The target is the ribonuclease P protein component from Alphaproteobacteria.

Target sequence: MHILKKRSDFLKAAKGLKYVSRGFVLQSIKHHENVEQNIRIGFTASKKVGNAVKRNRAKRRLRALARDVALKYASNGFDYVFVARKNILNMDYAALEQEVAKATKHLERARNKLK

Starting binder sequence: HISEEKLLEYSKKIAILIKEIADLVDNGGDDESDKQIDKKLDQVADLLDKIPEKNLKKVVNYLTGEGIPIRLVLFVFLLVHDSPFTIKMMKKHQ

Structure prediction before any mutation:
């Protein structure tokens, strides 16, 4: 799993498909660069999640969920960007696992319909 | 409560900032561009904090009328504001 870190990469994904969950928004777009056919995943948080400690906690939870769940369904050659929402800190991990699976599967299904 | 004049003033400032962010995304990709994007996002946050939620629809209509893609508008709003209005609009435009 390659981690996206740049704001510009997150903003480019805004043009892609999206899924809104109670704890996060997940966005996905195809790479413009075709040198590597890997999965790139970025993590950011809304300013309304809270201070830096709370935002870093939210991002750590999403990073674990990406490793444990999203990678099972994600496609090579695509960027995925998780935006943590305020509610994420109040959700248990099992609920978040289900939401991440549903979000990732939804984006994969929606992408296939566009073909 | 915000006057129509102030609402238009803030909308114009937000439009300029988002267009500048878009330019930095298209032409940048280095650390300096990312720092400038963060600064401009903070300025958008400050402006949106001055606008009541009931007025945000007019702001979005102004921004899209300026040619800014709705998906970019809503993503910026998500990053700086994460309001019920923003989420409702994002679900509508999924």
């Amino acid at each position: 799993m390659h981690i996206l870190k740049k704001r510009s990469d997150f903003l480019k994904a805004a043009k892609g498909l999206k899924y809104v969950s109670r704890g996060f928004v997940l966005q996905s777009i195809k790479h413009h660069e075709n040198v590597e056919q890997n999965i790139r995943i970025g993590f950011t948080a809304s300013k309304k999640v809270g201070n830096a400690v709370k935002r870093n906690r939210a991002k750590r939870r999403l990073r674990a969920l990406a490793r444990d769940v999203a990678l099972k369904y994600a496609s090579n050659g695509f960027d995925y960007v998780f935006v943590a929402r305020k509610n994420i800190l109040n959700m248990d991990y099992a609920a978040l696992e289900q939401e991440v699976a549903k979000a990732t599967k939804h984006l994969e299904r929606a992408r296939n319909k566009l073909k | 409560h915000i006057s129509e004049e102030k609402l238009l003033e803030y909308s114009k400032k937000i439009a300029i900032l988002i267009k500048e962010i878009a330019d930095l995304v298209d032409n940048g990709g280095d650390d300096e561009s990312d720092k400038q994007i963060d600064k401009k996002l903070d300025q958008v946050a400050d402006l949106l904090d001055k606008i009541p939620e009931k007025n945000l629809k007019k702001v979005v209509n102004y921004l899209t009328g300026e040619g800014i893609p709705i998906r970019l508008v809503l993503f910026v709003f998500l990053l700086v504001h994460d309001s019920p209005f923003t989420i409702k609009m994002m679900k509508k435009h999924q």

All structures and outcomes are computational predictions, and none has been confirmed by experiment.

## Trial 1: positions 37 and 78

Changing the binder's isoleucine 37 to leucine and leucine 78 to valine gives a large predicted loss against the starting design, which remains the reference. Leu37 keeps the contacts with target Arg7 and Leu11 and adds Ser8. Binder Leu78 lies against target Val25 and Val83 and hydrogen-bonds through its backbone to Ser46, whereas Val78 only grazes all three. Valine's poor fit to helices may contribute, but neither replacement is tested separately.

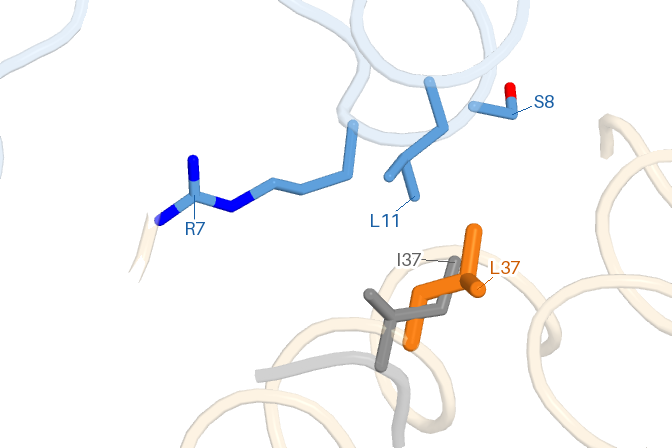
Isoleucine 37 to leucine beside target Arg7, Ser8 and Leu11, with the old side chain gray, the new one orange and target residues blue. In every panel, a dashed line is a polar contact in that particular model; a bond that most other predictions lack is treated as absent in the text.

## Trial 2: positions 71, 76 and 82

Arginine 71 to asparagine, valine 76 to threonine and aspartate 82 to methionine together score far below the reference. Asn71 hydrogen-bonds to target Lys18, and position 76 stays marginal to the interface. Met82 trades a salt bridge with target Arg85 for packing that extends to Val83 and Ala84. Binder Leu78 and Leu79 also lose their backbone hydrogen bonds to target Ser46 and Lys47. These lost polar contacts may explain the decline.

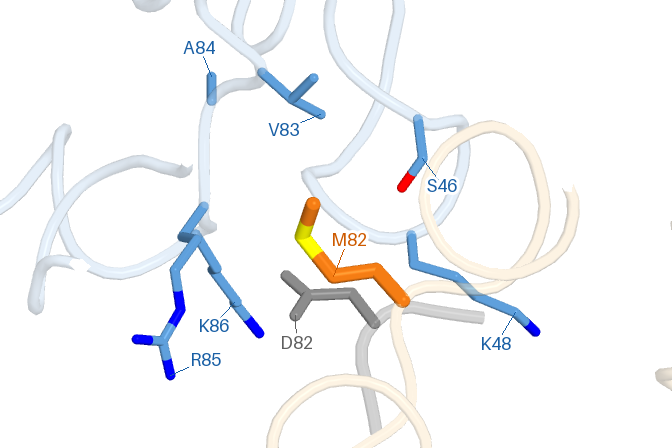
Aspartate 82 to methionine, with target Ser46, Val83, Ala84 and Arg85.

## Trial 3: positions 45 and 78

The pairing of alanine 45 to serine with leucine 78 to tyrosine is computed to be strongly unfavorable. In the reference, Ala45 only brushes target Lys47, while Leu78 rests on target Val25 and Val83. An aromatic ring may be too bulky there, but the variant cannot be placed reliably, so its contacts are unknown.

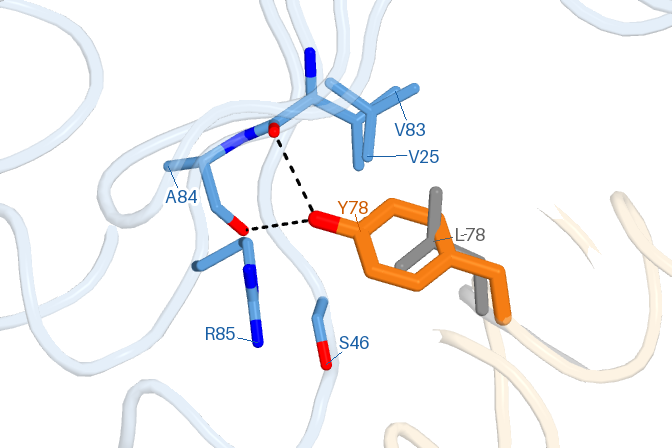
Leucine 78 to tyrosine, with target Val25, Ser46 and Val83.

## Trial 4: positions 25 and 82

Changing the binder's valine 25 to tryptophan and aspartate 82 to asparagine produces a large predicted loss. Binder Val25, in the first helix, sits against target Ser8, Leu11 and Lys12, where tryptophan could cause crowding. Asparagine also lacks the charge that pairs Asp82 with target Arg85. Both explanations are tentative because the modelled complex is uncertain.

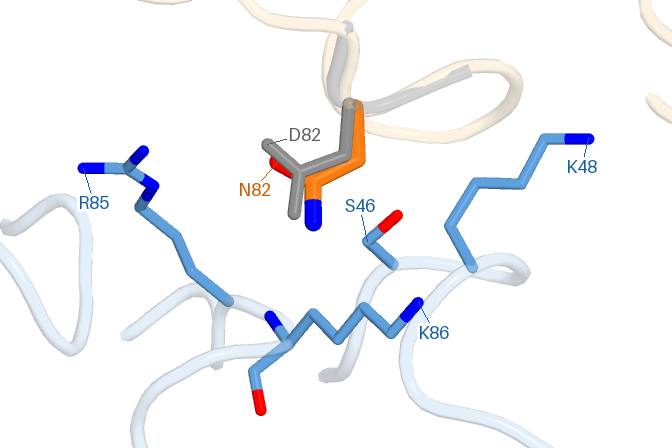
Aspartate 82 to asparagine, overlaid on the reference pose near target Ser46, Lys48, Arg85 and Lys86.

## Trial 5: positions 34 and 82

With aspartate 34 to tyrosine and aspartate 82 to leucine, the design scores far below the reference. The original aspartates contact target Lys6 and Arg85, respectively. Removing two negative charges plausibly suits this basic surface poorly, although no dependable arrangement emerges to show new contacts.

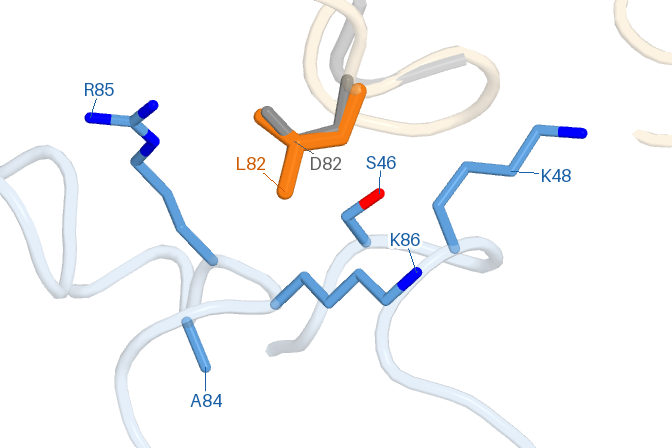
Aspartate 82 to leucine, superimposed on the reference pose beside target Ser46, Lys48, Ala84 and Arg85.

## Trial 6: positions 42 and 75

Aspartate 42 to tyrosine and phenylalanine 75 to tyrosine are jointly computed to be very unfavorable. Tyr42 still touches target Lys47 but cannot keep the salt bridge. Phe75, in the binder's fourth helix, contacts target Phe10, Leu11, Ala14, Gln27 and Val83, and Tyr75 loses Phe10 and Val83. A hydroxyl may be costly in this largely nonpolar patch, though its effect cannot be separated from that of the lost charge.

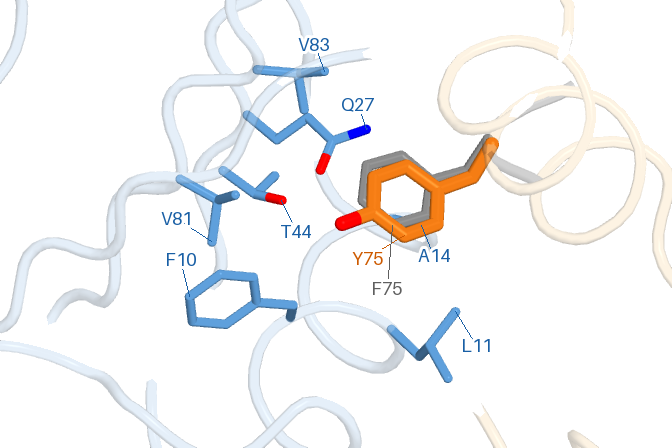
Phenylalanine 75 to tyrosine among target Phe10, Leu11, Ala14, Gln27 and Val83.

## Trial 7: positions 34 and 71

Aspartate 34 to glutamate with arginine 71 to asparagine yields a predicted gain, and this design becomes the reference. Asp34 contacts only target Lys6. The longer Glu34 also reaches target Arg7 and Ser8, hydrogen-bonding to both backbones and to the serine side chain. These residues begin a helix, where exposed amide groups suit a carboxylate.

Asn71 gives up a hydrogen bond to the backbone of target Gly16, but replaces a like-charge approach to Lys18 with a hydrogen bond. Either replacement could account for the gain.

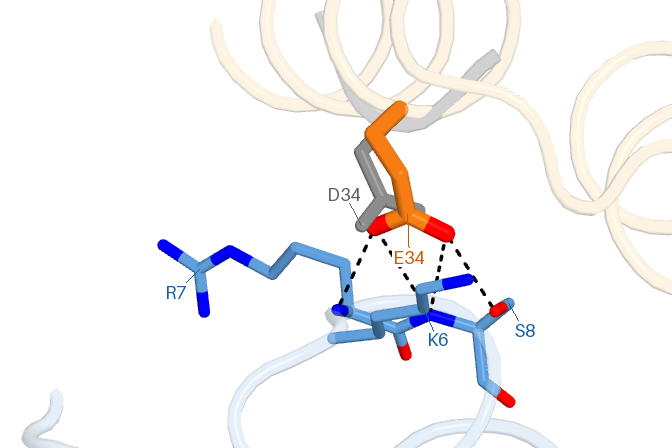
Aspartate 34 to glutamate, with target Lys6, Arg7 and Ser8.

## Trial 8: positions 1, 55 and 69

Histidine 1 to aspartate, asparagine 55 to aspartate and proline 69 to serine score about level with the reference and are not kept. None of these binder positions contacts the target consistently, before or after. Negative charge added away from the interface appears to offer little.

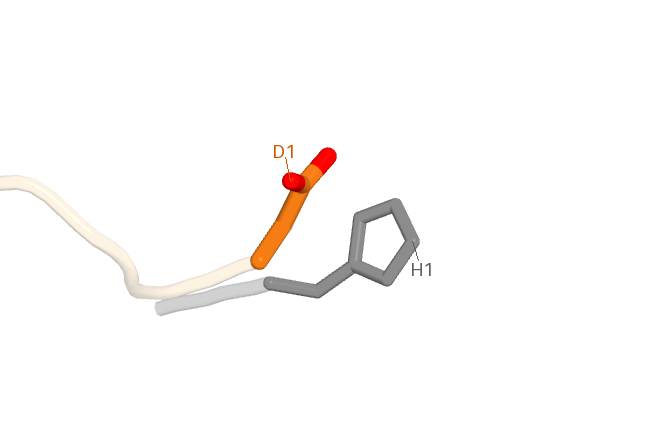
Histidine 1 to aspartate, with no target residue near enough to draw.

## Trial 9: positions 38, 79 and 82

Combining aspartate 38 to glutamate, leucine 79 to glutamine and aspartate 82 to asparagine brings a large predicted loss. In the reference, the two aspartates form salt bridges with target Arg7 and Arg85, and Leu79 meets target Val83 and the backbone of Lys47. Losing a nonpolar side chain and a charge together may be responsible, but the variant's placement is too uncertain to tell.

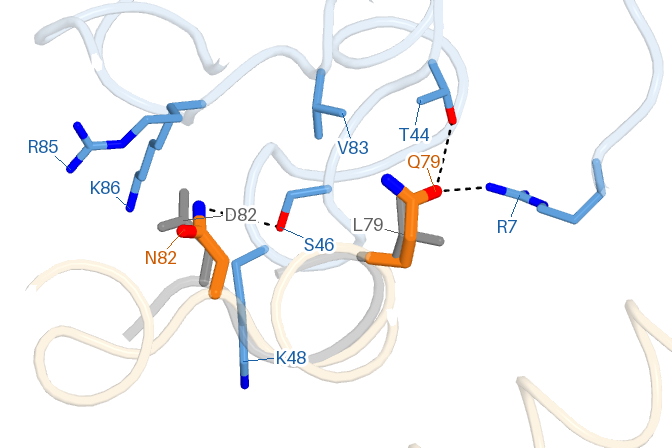
Leucine 79 to glutamine and aspartate 82 to asparagine, with target Arg7, Ser46, Val83 and Arg85.

## Trial 10: position 78

Leucine 78 to alanine, made alone, is computed to be favorable and enters the reference. Ala78 gives up the packing on target Val25 and the backbone hydrogen bond to Ser46, and only skims Val83. Binder Ile37, Leu79 and Met90 gain contacts with target Ser8, Leu11 and Val25, respectively, while backbone hydrogen bonds to target Lys6 and Lys47 disappear.

The contacts alone do not explain the gain. A small residue that favors helices may let the fourth helix settle differently, which branched valine and bulky tyrosine might not allow.

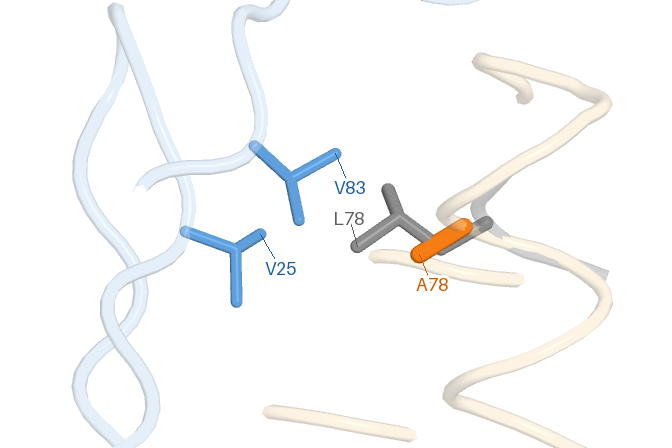
Leucine 78 to alanine, with target Val25 and Val83.

## Trial 11: positions 45, 79 and 82

Alanine 45 to serine, leucine 79 to isoleucine and aspartate 82 to methionine together score above the reference, and all three are carried forward. Ser45 adds a hydrogen bond to target Lys47, which also gains salt bridges from binder Asp46 and Asp49 as the latter leaves target Lys48. Ile79 maintains the contact with target Leu11.

Met82 loses the salt bridge to target Arg85 but lies against Val25, Val83 and Arg85, with a backbone hydrogen bond to Ser46. It thus takes over the contacts once made by binder Leu78. The room left by Ala78 may explain the contrast with trial 2, although the accompanying replacements also differ.

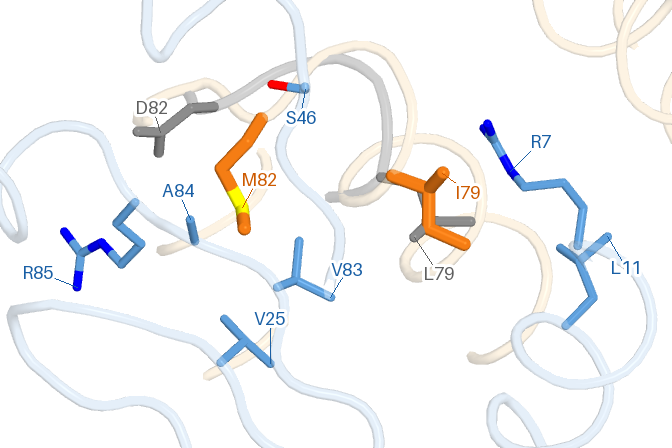
Aspartate 82 to methionine and leucine 79 to isoleucine, with target Leu11, Val25, Ser46, Val83 and Arg85.

## Trial 12: positions 79, 81 and 82

Isoleucine 79 to leucine, histidine 81 to isoleucine and methionine 82 to aspartate cause a large predicted loss. Leu79 makes a backbone hydrogen bond with target Lys47, and Asp82 recovers the salt bridge to target Arg85. However, the binder loop loses methionine's packing on target Val25 and Val83 and histidine's on Lys48, and binder Ser45 and Asp49 release target Lys47. The recovered bonds apparently do not compensate.

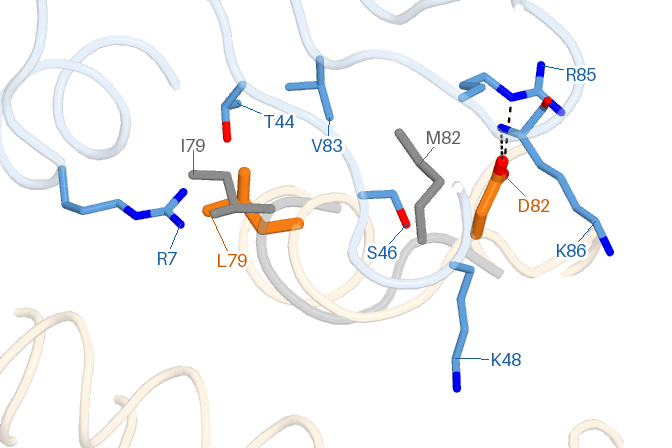
Methionine 82 to aspartate and isoleucine 79 to leucine, with target Ser46, Lys48, Val83 and Arg85.

## Trial 13: positions 34, 78 and 81

The combination of glutamate 34 to histidine, alanine 78 to leucine and histidine 81 to isoleucine is computed to be strongly unfavorable. It removes the carboxylate that bonds to target Arg7 and Ser8 and the ring that rests on target Lys48. Leu78 might also compete with binder Met82 for space. The prediction gives no trustworthy complex against which to check these ideas.

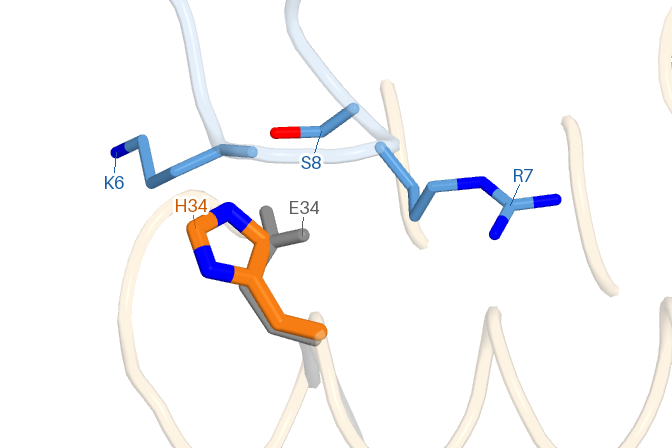
Glutamate 34 to histidine, overlaid on the reference pose near target Lys6, Arg7 and Ser8.

## Trial 14: positions 71, 81 and 82

Changing asparagine 71 to aspartate, histidine 81 to leucine and methionine 82 to aspartate scores far below the reference. Asp71 and Asp82 form salt bridges with target Lys18 and Arg85, but Leu81 scarcely reaches target Lys48 and the methionine packing is gone. Target Lys47 exchanges binder Ser45, Asp46 and Asp49 for Asp42 and the Ile79 backbone. As in trial 12, new charge pairs seem unable to offset the altered loop.

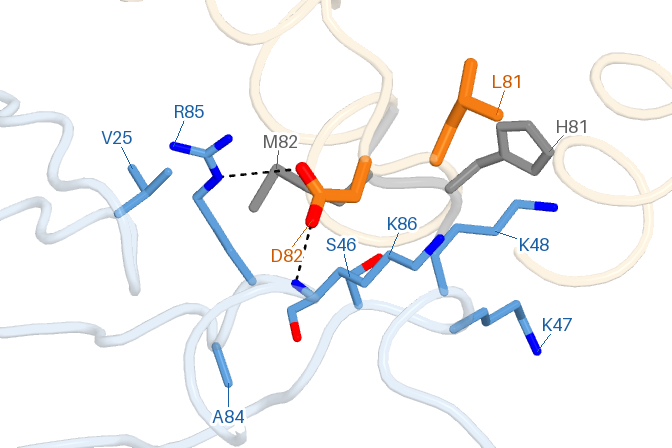
Methionine 82 to aspartate and histidine 81 to leucine, with target Val25, Lys47, Lys48 and Arg85.

## Trial 15: positions 22 and 91

Alanine 22 to lysine with lysine 91 to isoleucine is computed to be roughly neutral, and the reference stands. Position 22 has no persistent target contact in either form. Ile91 touches target Val20 as Lys91 does, suggesting that either side chain supplies enough nonpolar surface.

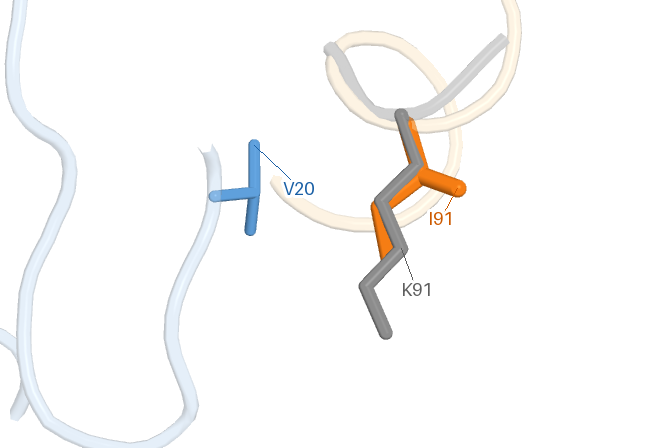
Lysine 91 to isoleucine beside target Val20.

## Trial 16: position 82

Methionine 82 to aspartate, on its own, gives a predicted loss and is not adopted. Asp82 regains the salt bridge to target Arg85 and a hydrogen bond to the Lys86 backbone, but leaves Val25, Val83 and Ser46. Binder Ser45, Asp46 and Asp49 also lose their bonds to target Lys47.

This isolates methionine's advantage in the reference, plausibly from covering the two valines and supporting the arrangement around target Lys47. The larger losses in trials 12 and 14 suggest that binder His81 also contributes, although it is never replaced alone.

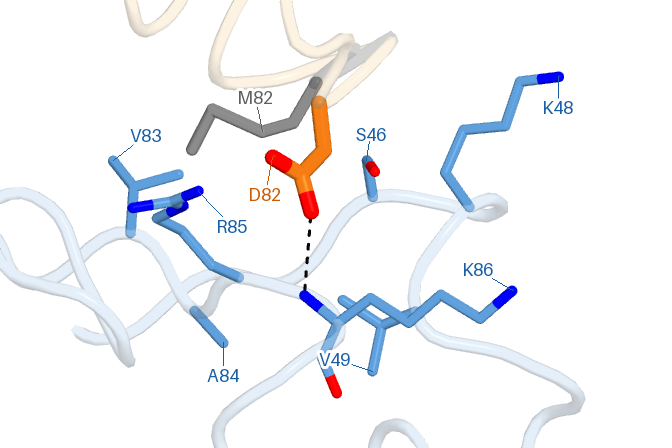
Methionine 82 to aspartate, with target Ser46, Val83, Arg85 and Lys86.

## The final design and what the predictions favor

The best design is that of trial 11, which scores far above the start and has a confidently predicted interface. It carries Glu34, Ser45, Asn71, Ala78, Ile79 and Met82.

Final binder sequence: HISEEKLLEYSKKIAILIKEIADLVDNGGDDESEKQIDKKLDQVSDLLDKIPEKNLKKVVNYLTGEGIPINLVLFVFAIVHMSPFTIKMMKKHQ

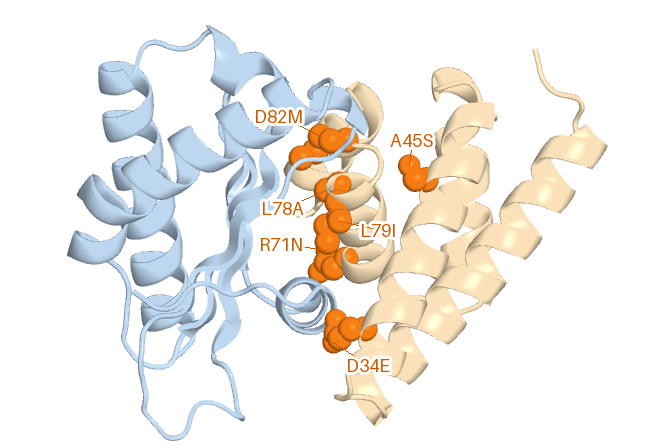
The final complex, with the target pale blue, the binder pale orange and side chains that differ from the start as orange spheres.

The predictions favor a nonpolar center bordered by well-placed polar groups. Binder Val25, Phe75 and Ile79 gather around target Leu11, while Phe75, Met82 and Met90 cover the strand surface that includes target Val25 and Val83. The clearest preferences, each isolated by a single replacement, are alanine over leucine at 78 and, with that alanine present, methionine over aspartate at 82.

At the border, the favored design places Glu34 at the start of the target's first helix, neutral Asn71 beside target Lys18, and Ser45, Asp46 and Asp49 around target Lys47, with His81 against target Lys48. Support for these comes from modelled contacts and combined replacements.

With the same caution, the predictions argue against large aromatics at binder positions 25 and 78, tyrosine at 75, glutamine at 79, aliphatic residues at 81 and loss of the carboxylate at 34. Although the target is rich in lysine and arginine, they show no benefit from distant negative charge, and they favor keeping the central packing over exchanging it for a salt bridge.